# Changing a nanobody against L-rhamnose mutarotase

The target is L-rhamnose mutarotase from Halobacteria.

Target sequence: MARIAFHLEIADGQREAYREAHEDVPEWLEEAYLDSDAGLETYSVFEQDGHVFGFMELEDPEAIEEVMETSDAQARWAEQMDGITVDDDSDQWMDEVYRMI

Starting nanobody, numbered sequentially along the chain: EVQLVESGGGLVKPGGSLRLSCAASGFTISRNKMAWFRQAPGKEREFVSAIARFGRIHYADSVKGRFTISRDNAKNSLYLQMNSLRAEDTAVYYCAATSNIYFDVTDPEKWKYWGQGTLVTVSS

Modelled complex:
Amino acid sequence: MARIAFHLEIADGQREAYREAHEDVPEWLEEAYLDSDAGLETYSVFEQDGHVFGFMELEDPEAIEEVMETSDAQARWAEQMDGITVDDDSDQWMDEVYRMI
Amino acid sequence: EVQLVESGGGLVKPGGSLRLSCAASGFTISRNKMAWFRQAPGKEREFVSAIARFGRIHYADSVKGRFTISRDNAKNSLYLQMNSLRAEDTAVYYCAATSNIYFDVTDPEKWKYWGQGTLVTVSS
């Protein structure tokens, strides 16, 4: 079971918009992730002060990249998030540096 | 400073093969998404292939089965093996990179770093 995490930034003034968008995440987006071959076990998104950290536990990180990069569901979601997140090279996958259990 | 330098372009007959290279400096290719794009005269830059952080590979339909993208993390280099070349493959080929995790890989506006390109000419 792999654990992967990423960071991204929210555009200035858009923290409430970001949080509101996640209050009612569309079923078509969740289904794209859950129906993938990635074996997604958990996916949580955390936010503080305009910094977002996403965490997933899953079987196949390569398979989740398919959903995130090429699915129609993710493309549709990205259009809805346009202008809410910073679209530059500040978002990135993070290294796991410690695991207790 | 991020730099991407392409090489390996040239003149080849239809049905031939070429291998393009892209040497990266100023960042680590294994931590980033890498891509090849191409631009034929009078056309817009079009997606060829990409390889993502965890190894997911994408190909444009027009090159699937003929082109192979790969990377060598030890040499910090990206490659494109082009087989069964056709006249319509004639273009300037560009190496591109981004750390961005959400975007349409086929949209050239979403890629942050670009090389200067290497010319591939497929002609009798």

Every structure and outcome here is a computed prediction, with nothing measured in a lab.

## Round 1: Phe54His + Lys112Ala

Problem: Binder Phe54, in CDR2, rests against target Ile4, Pro61, Glu65 and Trp93, while Lys112, in CDR3, touches target Asp88 and Asp89. What do histidine and alanine do?

Solution: They are predicted to diminish binding sharply, so the start remains the working design. No reliable pose emerges. Lost packing or lost positive charge could be responsible.

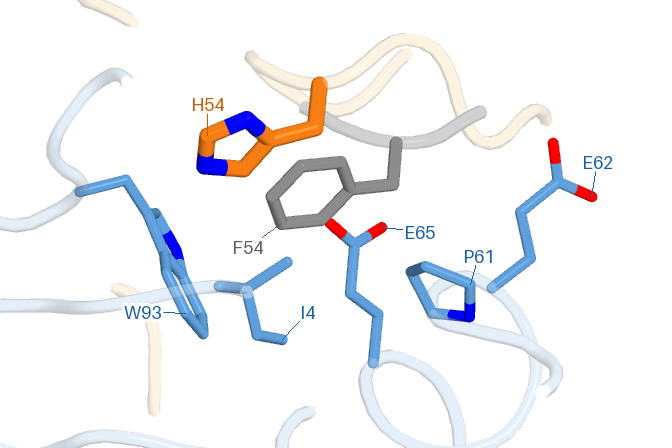
Phe54His (old side chain gray, new orange) with target Ile4, Pro61, Glu65 and Trp93 (blue). In every panel, a dashed line is a polar contact in that particular model; a bond that most other predictions lack is treated as absent in the text.

## Round 2: Phe54Met + Ile101Arg

Problem: Binder Ile101, in CDR3, lies against target Phe6, Asp91, Gln92 and Trp93. What if it becomes arginine while methionine replaces Phe54 beside target Ile4?

Solution: The pair comes out behind in the prediction and is dropped. The pose is uncertain, but a charge among aromatic rings may be costly, as may losing the binder's own ring.

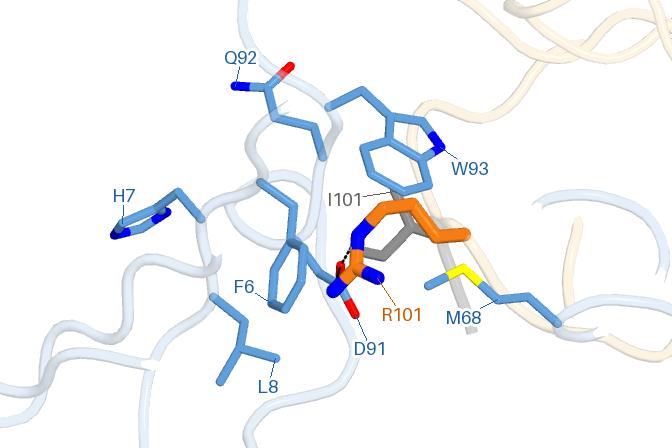
Ile101Arg with target Phe6, Gln92 and Trp93.

## Round 3: Phe54Tyr

Problem: What does adding a hydroxyl do to binder Phe54, beside target Pro61 and Trp93?

Solution: Predicted binding is about level, and phenylalanine stays. Tyrosine keeps the same contacts, suggesting that the ring does the work.

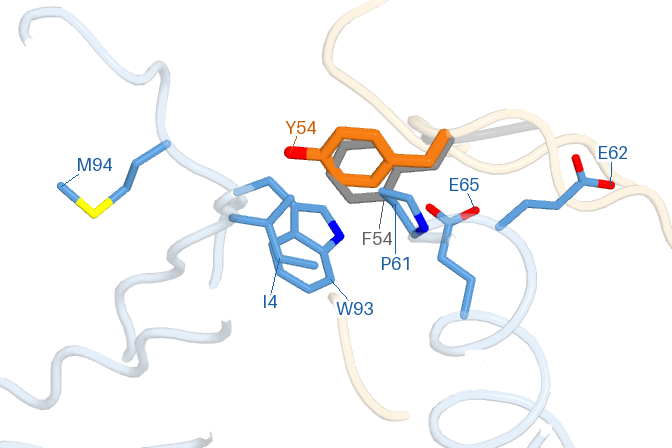
Phe54Tyr with target Pro61, Glu65 and Trp93.

## Round 4: Tyr102Leu

Problem: Binder Tyr102, in CDR3, touches target Phe6, Leu8, Met68 and Gln74 and hydrogen-bonds to Tyr43. How does leucine compare?

Solution: The prediction hardly moves, so tyrosine remains. Of those partners leucine keeps only Met68. Its backbone bonds to target Asp91, which binder Ser99 releases. The contacts leave unclear why the lost packing costs so little.

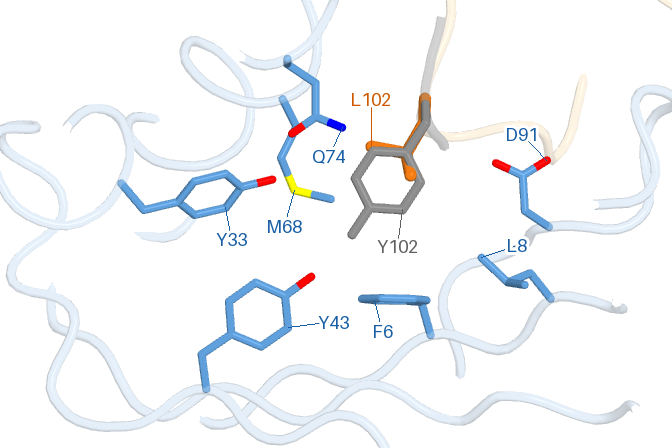
Tyr102Leu with target Phe6, Tyr43 and Met68.

## Round 5: Arg53Lys

Problem: Binder Arg53, in CDR2, forms a salt bridge with target Asp95, leans on Trp93 and bonds to its backbone. What happens with lysine?

Solution: The predicted effect is neutral, and arginine stays. Lysine still touches target Trp93 but loses the bridge and that bond, so these may contribute little.

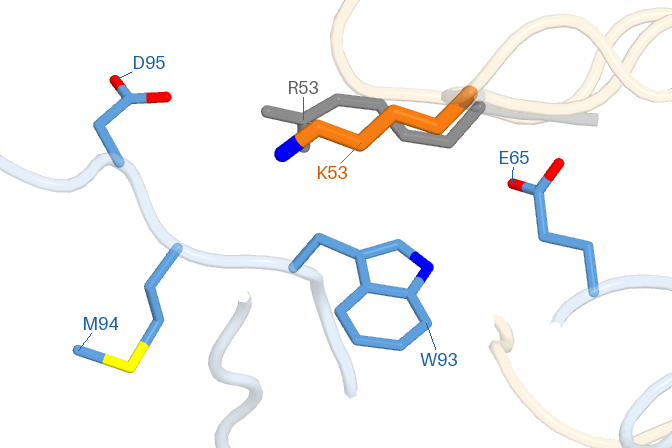
Arg53Lys with target Glu65, Trp93 and Asp95.

## Round 6: Phe103Ile + Asp104Arg

Problem: In CDR3, Phe103 grazes target Met68 and Glu69, and binder Asp104 only brushes Glu69. How do isoleucine and arginine fare?

Solution: They are predicted to boost binding and enter the working design. Ile103 remains peripheral, while Arg104 forms a salt bridge with target Asp72. Binder Ile101 reaches target Met68, though Arg53 loses its bond to target Trp93. Reversing a charge beside an acidic helix plausibly helps, but neither change is tested alone.

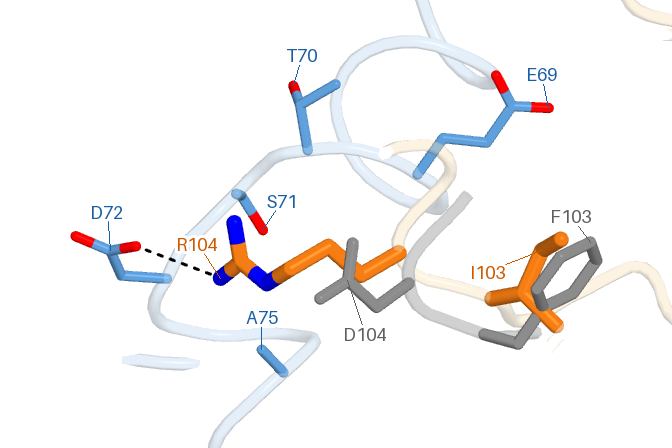
Phe103Ile + Asp104Arg with target Glu69, Asp72 and Ala75.

## Round 7: Tyr102Phe

Problem: Binder Tyr102 sits among target Phe6, Met68 and Gln74, hydrogen-bonded to Tyr43. What follows from removing its hydroxyl?

Solution: Phenylalanine comes out ahead in the prediction and is kept. It gives up the bond and adds target Leu8, suggesting that this largely nonpolar pocket prefers a plain ring. Elsewhere, binder Asn32 bonds to target Asp91, and binder Lys112 forms a salt bridge with target Asp89.

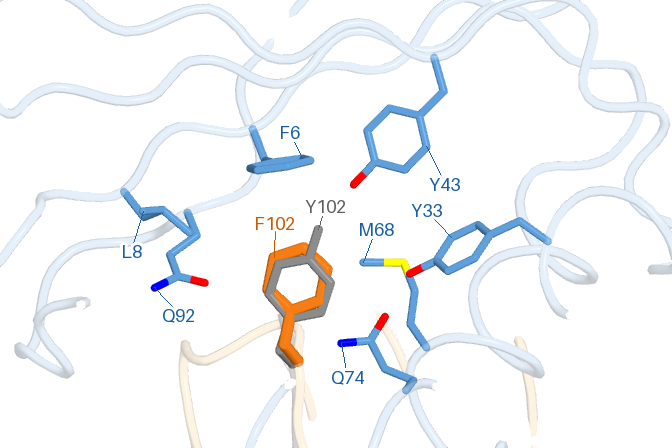
Tyr102Phe with target Phe6, Leu8, Tyr43 and Met68.

## Round 8: Asn100Glu + Phe102Leu

Problem: Binder Asn100, in CDR3, skims target Asp87 and Gln92, while Phe102 occupies the pocket. What do glutamate and leucine bring?

Solution: The predicted effect is strongly negative, and both are discarded. Glu100 sits near the like charge of target Asp87, and Leu102 touches only target Met68. Repulsion is a likely cause, although leucine, which earlier only matched tyrosine, may also forfeit phenylalanine's advantage.

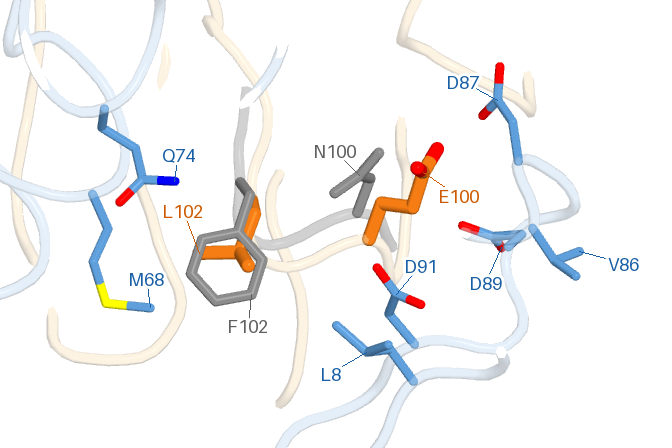
Asn100Glu + Phe102Leu with target Leu8, Met68 and Asp87.

## Round 9: Ala52Ser + Ser99Asn

Problem: Ala52, in CDR2, touches target Glu65, and Ser99, in CDR3, bonds to the backbone of target Ser90. What if they become serine and asparagine?

Solution: Together they are predicted to boost binding and are carried forward. Ser52 hydrogen-bonds to target Glu69. Asn99 bonds to the target backbone at Asp88 and Ser90 and lies against Asp89. Either set of new polar contacts could explain the gain.

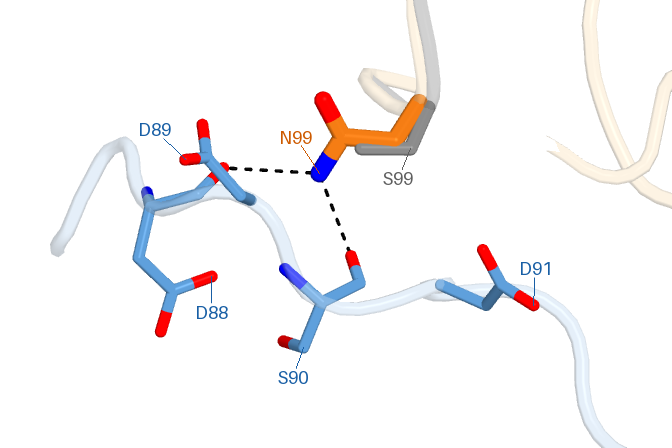
Ser99Asn with target Asp88, Asp89 and Ser90.

## Round 10: Arg56Ala + Arg104Pro

Problem: Arg56, in CDR2, lies along target Glu62, Glu65 and Glu66, forming a salt bridge with the last. Binder Arg104 pairs with target Asp72. How do alanine and proline compare?

Solution: The prediction is roughly a tie, so both arginines stay. Their bridges vanish, but binder Ser52 and Gly55 gain contact with target Glu65, and binder His58 with target Glu66. A closer CDR2 fit may offset the losses.

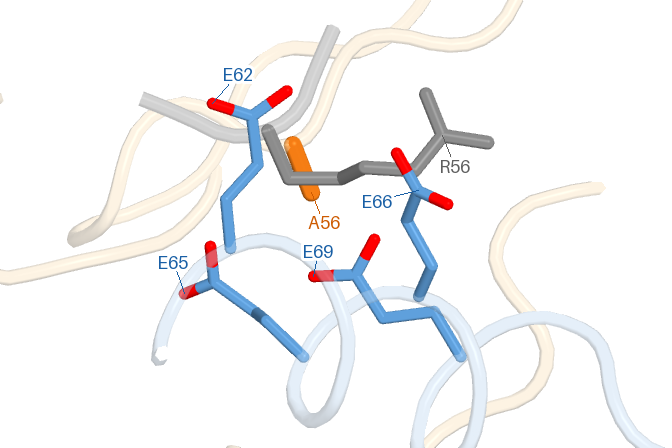
Arg56Ala with target Glu62, Glu65 and Glu66.

## Round 11: Lys33Arg

Problem: Binder Lys33, in CDR1, rests against target Glu69 in a salt bridge. What does arginine do here?

Solution: It comes out far behind in the prediction, and lysine stays. Arginine makes the same contacts, so they do not explain the drop. Its bulkier tip may fit poorly.

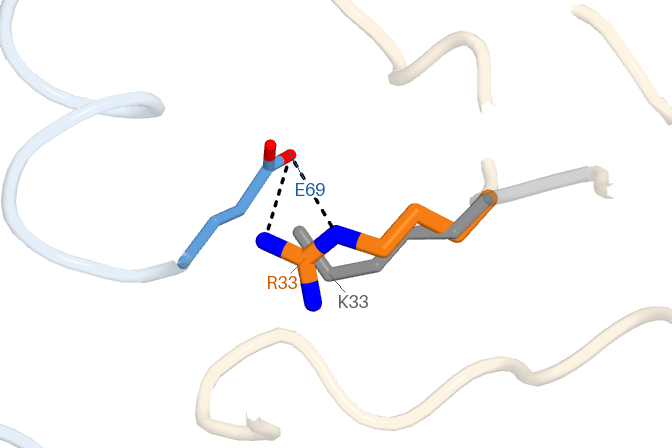
Lys33Arg with target Glu69.

## Round 12: Asn99Thr

Problem: Binder Asn99 bonds to the target backbone at Asp88 and Ser90. How does threonine fare?

Solution: Predicted binding is essentially unchanged, leaving asparagine in place. Threonine keeps those bonds and also touches target Asp91, while binder Lys112 loses links to target Asp87 and Asp88. Gain and loss may cancel.

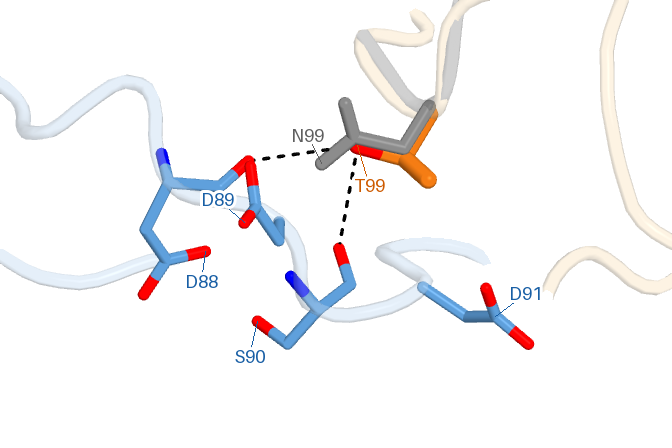
Asn99Thr with target Asp88, Ser90 and Asp91.

## Round 13: Ser52Glu + Phe102Leu

Problem: Binder Ser52 bonds to target Glu69, and Phe102 touches target Phe6, Leu8, Met68 and Gln74. What happens with glutamate and leucine?

Solution: This pair is predicted to diminish binding greatly and is set aside. Glu52 lies close to target Glu65 and Glu69, Leu102 loses the pocket packing, and CDR1 loses bonds to target Asp91 and Trp93. Repulsion and poorer packing may both contribute.

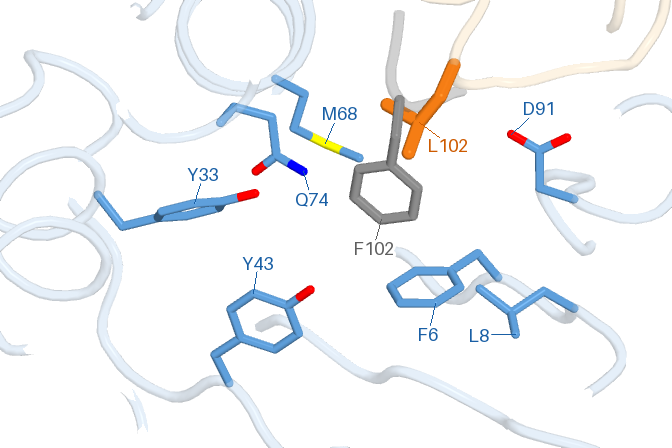
Phe102Leu with target Phe6, Leu8, Met68 and Gln74.

## Round 14: Lys33Glu + Lys110Met

Problem: Binder Lys33 pairs with target Glu69, while Lys110, in CDR3, now has no consistent partner. What if they become glutamate and methionine?

Solution: A large negative effect is predicted, so both lysines remain. Glu33 trades the salt bridge for like charges at target Glu65 and Glu69. Met110 finds no lasting contact, making the charge reversal the likelier cause.

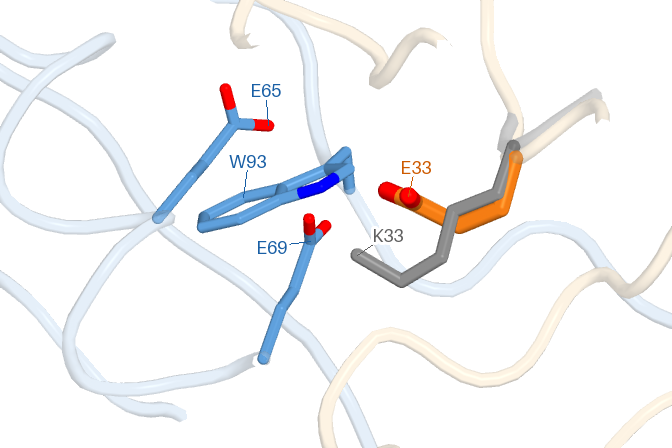
Lys33Glu with target Glu65, Glu69 and Trp93.

## Round 15: Arg56Ala + Asn99His

Problem: Binder Arg56 lines target Glu62, Glu65 and Glu66, and Asn99 holds the target loop from Asp88 to Ser90. What do alanine and histidine do?

Solution: The predicted effect is positive, and both join the working design. His99 lies along target Asp89, Ser90 and Asp91, bonding to Asp91 and the Asp89 backbone. Around Ala56, CDR2 gains the same contacts as in round 10. Histidine may suit the loop better, though neither change is isolated.

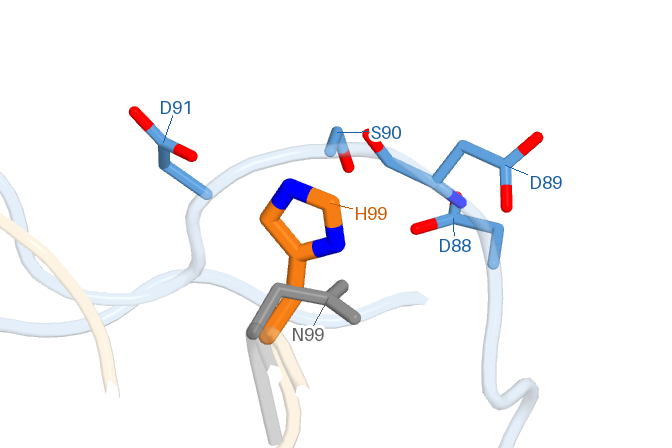
Asn99His with target Asp89, Ser90 and Asp91.

## Round 16: Asn32Lys + Phe54Tyr

Problem: Asn32, in CDR1, hydrogen-bonds to target Asp91, and binder Phe54 touches target Ile4, Pro61, Glu65 and Trp93. How do lysine and tyrosine fare?

Solution: They come out behind in the prediction and are dropped. Lys32 forms a salt bridge with target Asp91 and Tyr54 keeps the ring's contacts, but binder His99 and Arg104 lose packing against target Asp91 and Ala75, respectively. Since Phe54Tyr alone is neutral in round 3, lysine is the likelier cause, perhaps by crowding His99.

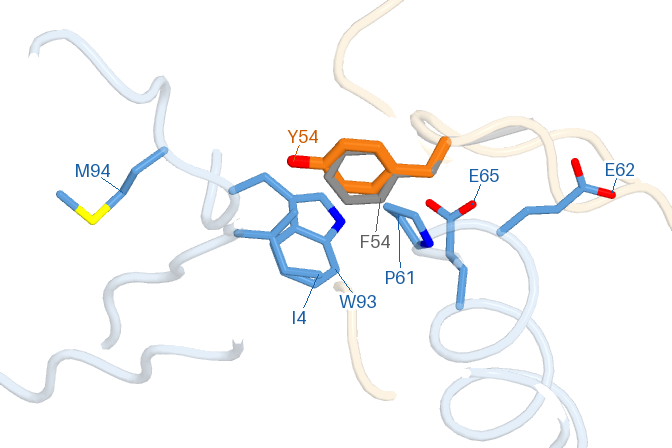
Phe54Tyr with target Ile4, Pro61, Glu65 and Trp93.

## The resulting design

The working design from round 15 is the best overall, far ahead of the start in the prediction. It carries Ala52Ser + Arg56Ala + Ser99His + Tyr102Phe + Phe103Ile + Asp104Arg.

Final sequence: EVQLVESGGGLVKPGGSLRLSCAASGFTISRNKMAWFRQAPGKEREFVSAISRFGAIHYADSVKGRFTISRDNAKNSLYLQMNSLRAEDTAVYYCAATHNIFIRVTDPEKWKYWGQGTLVTVSS

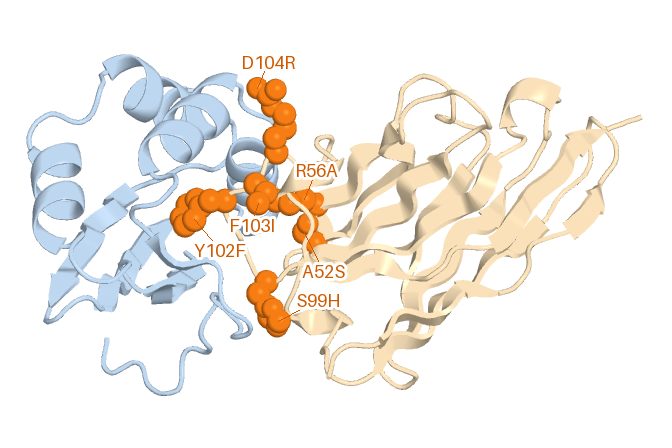
The final complex, with the target pale blue, the binder pale orange and side chains that differ from the start as orange spheres.

## What this target wants

The predictions favor nonpolar anchors: an aromatic ring at binder position 54 against target Ile4, Pro61 and Trp93, isoleucine at 101 against target Phe6 and Trp93, and phenylalanine at 102 among target Phe6, Leu8 and Met68.

Around these, they favor well-fitted partners for acidic residues. Binder Lys33 pairs with target Glu69. Binder Ser52, His99 and Arg104 meet target Glu69, Asp91 and Asp72, respectively, though each arrives alongside another change. Alanine suffices at binder position 56.

The predictions disfavor variants with glutamate at binder positions 33, 52 or 100, all near target acids, and those that replace the benzene ring at 54, though these are all paired changes. Positive charge is no guarantee either: Lys33Arg and the variants carrying Ile101Arg or Asn32Lys are all predicted to diminish binding.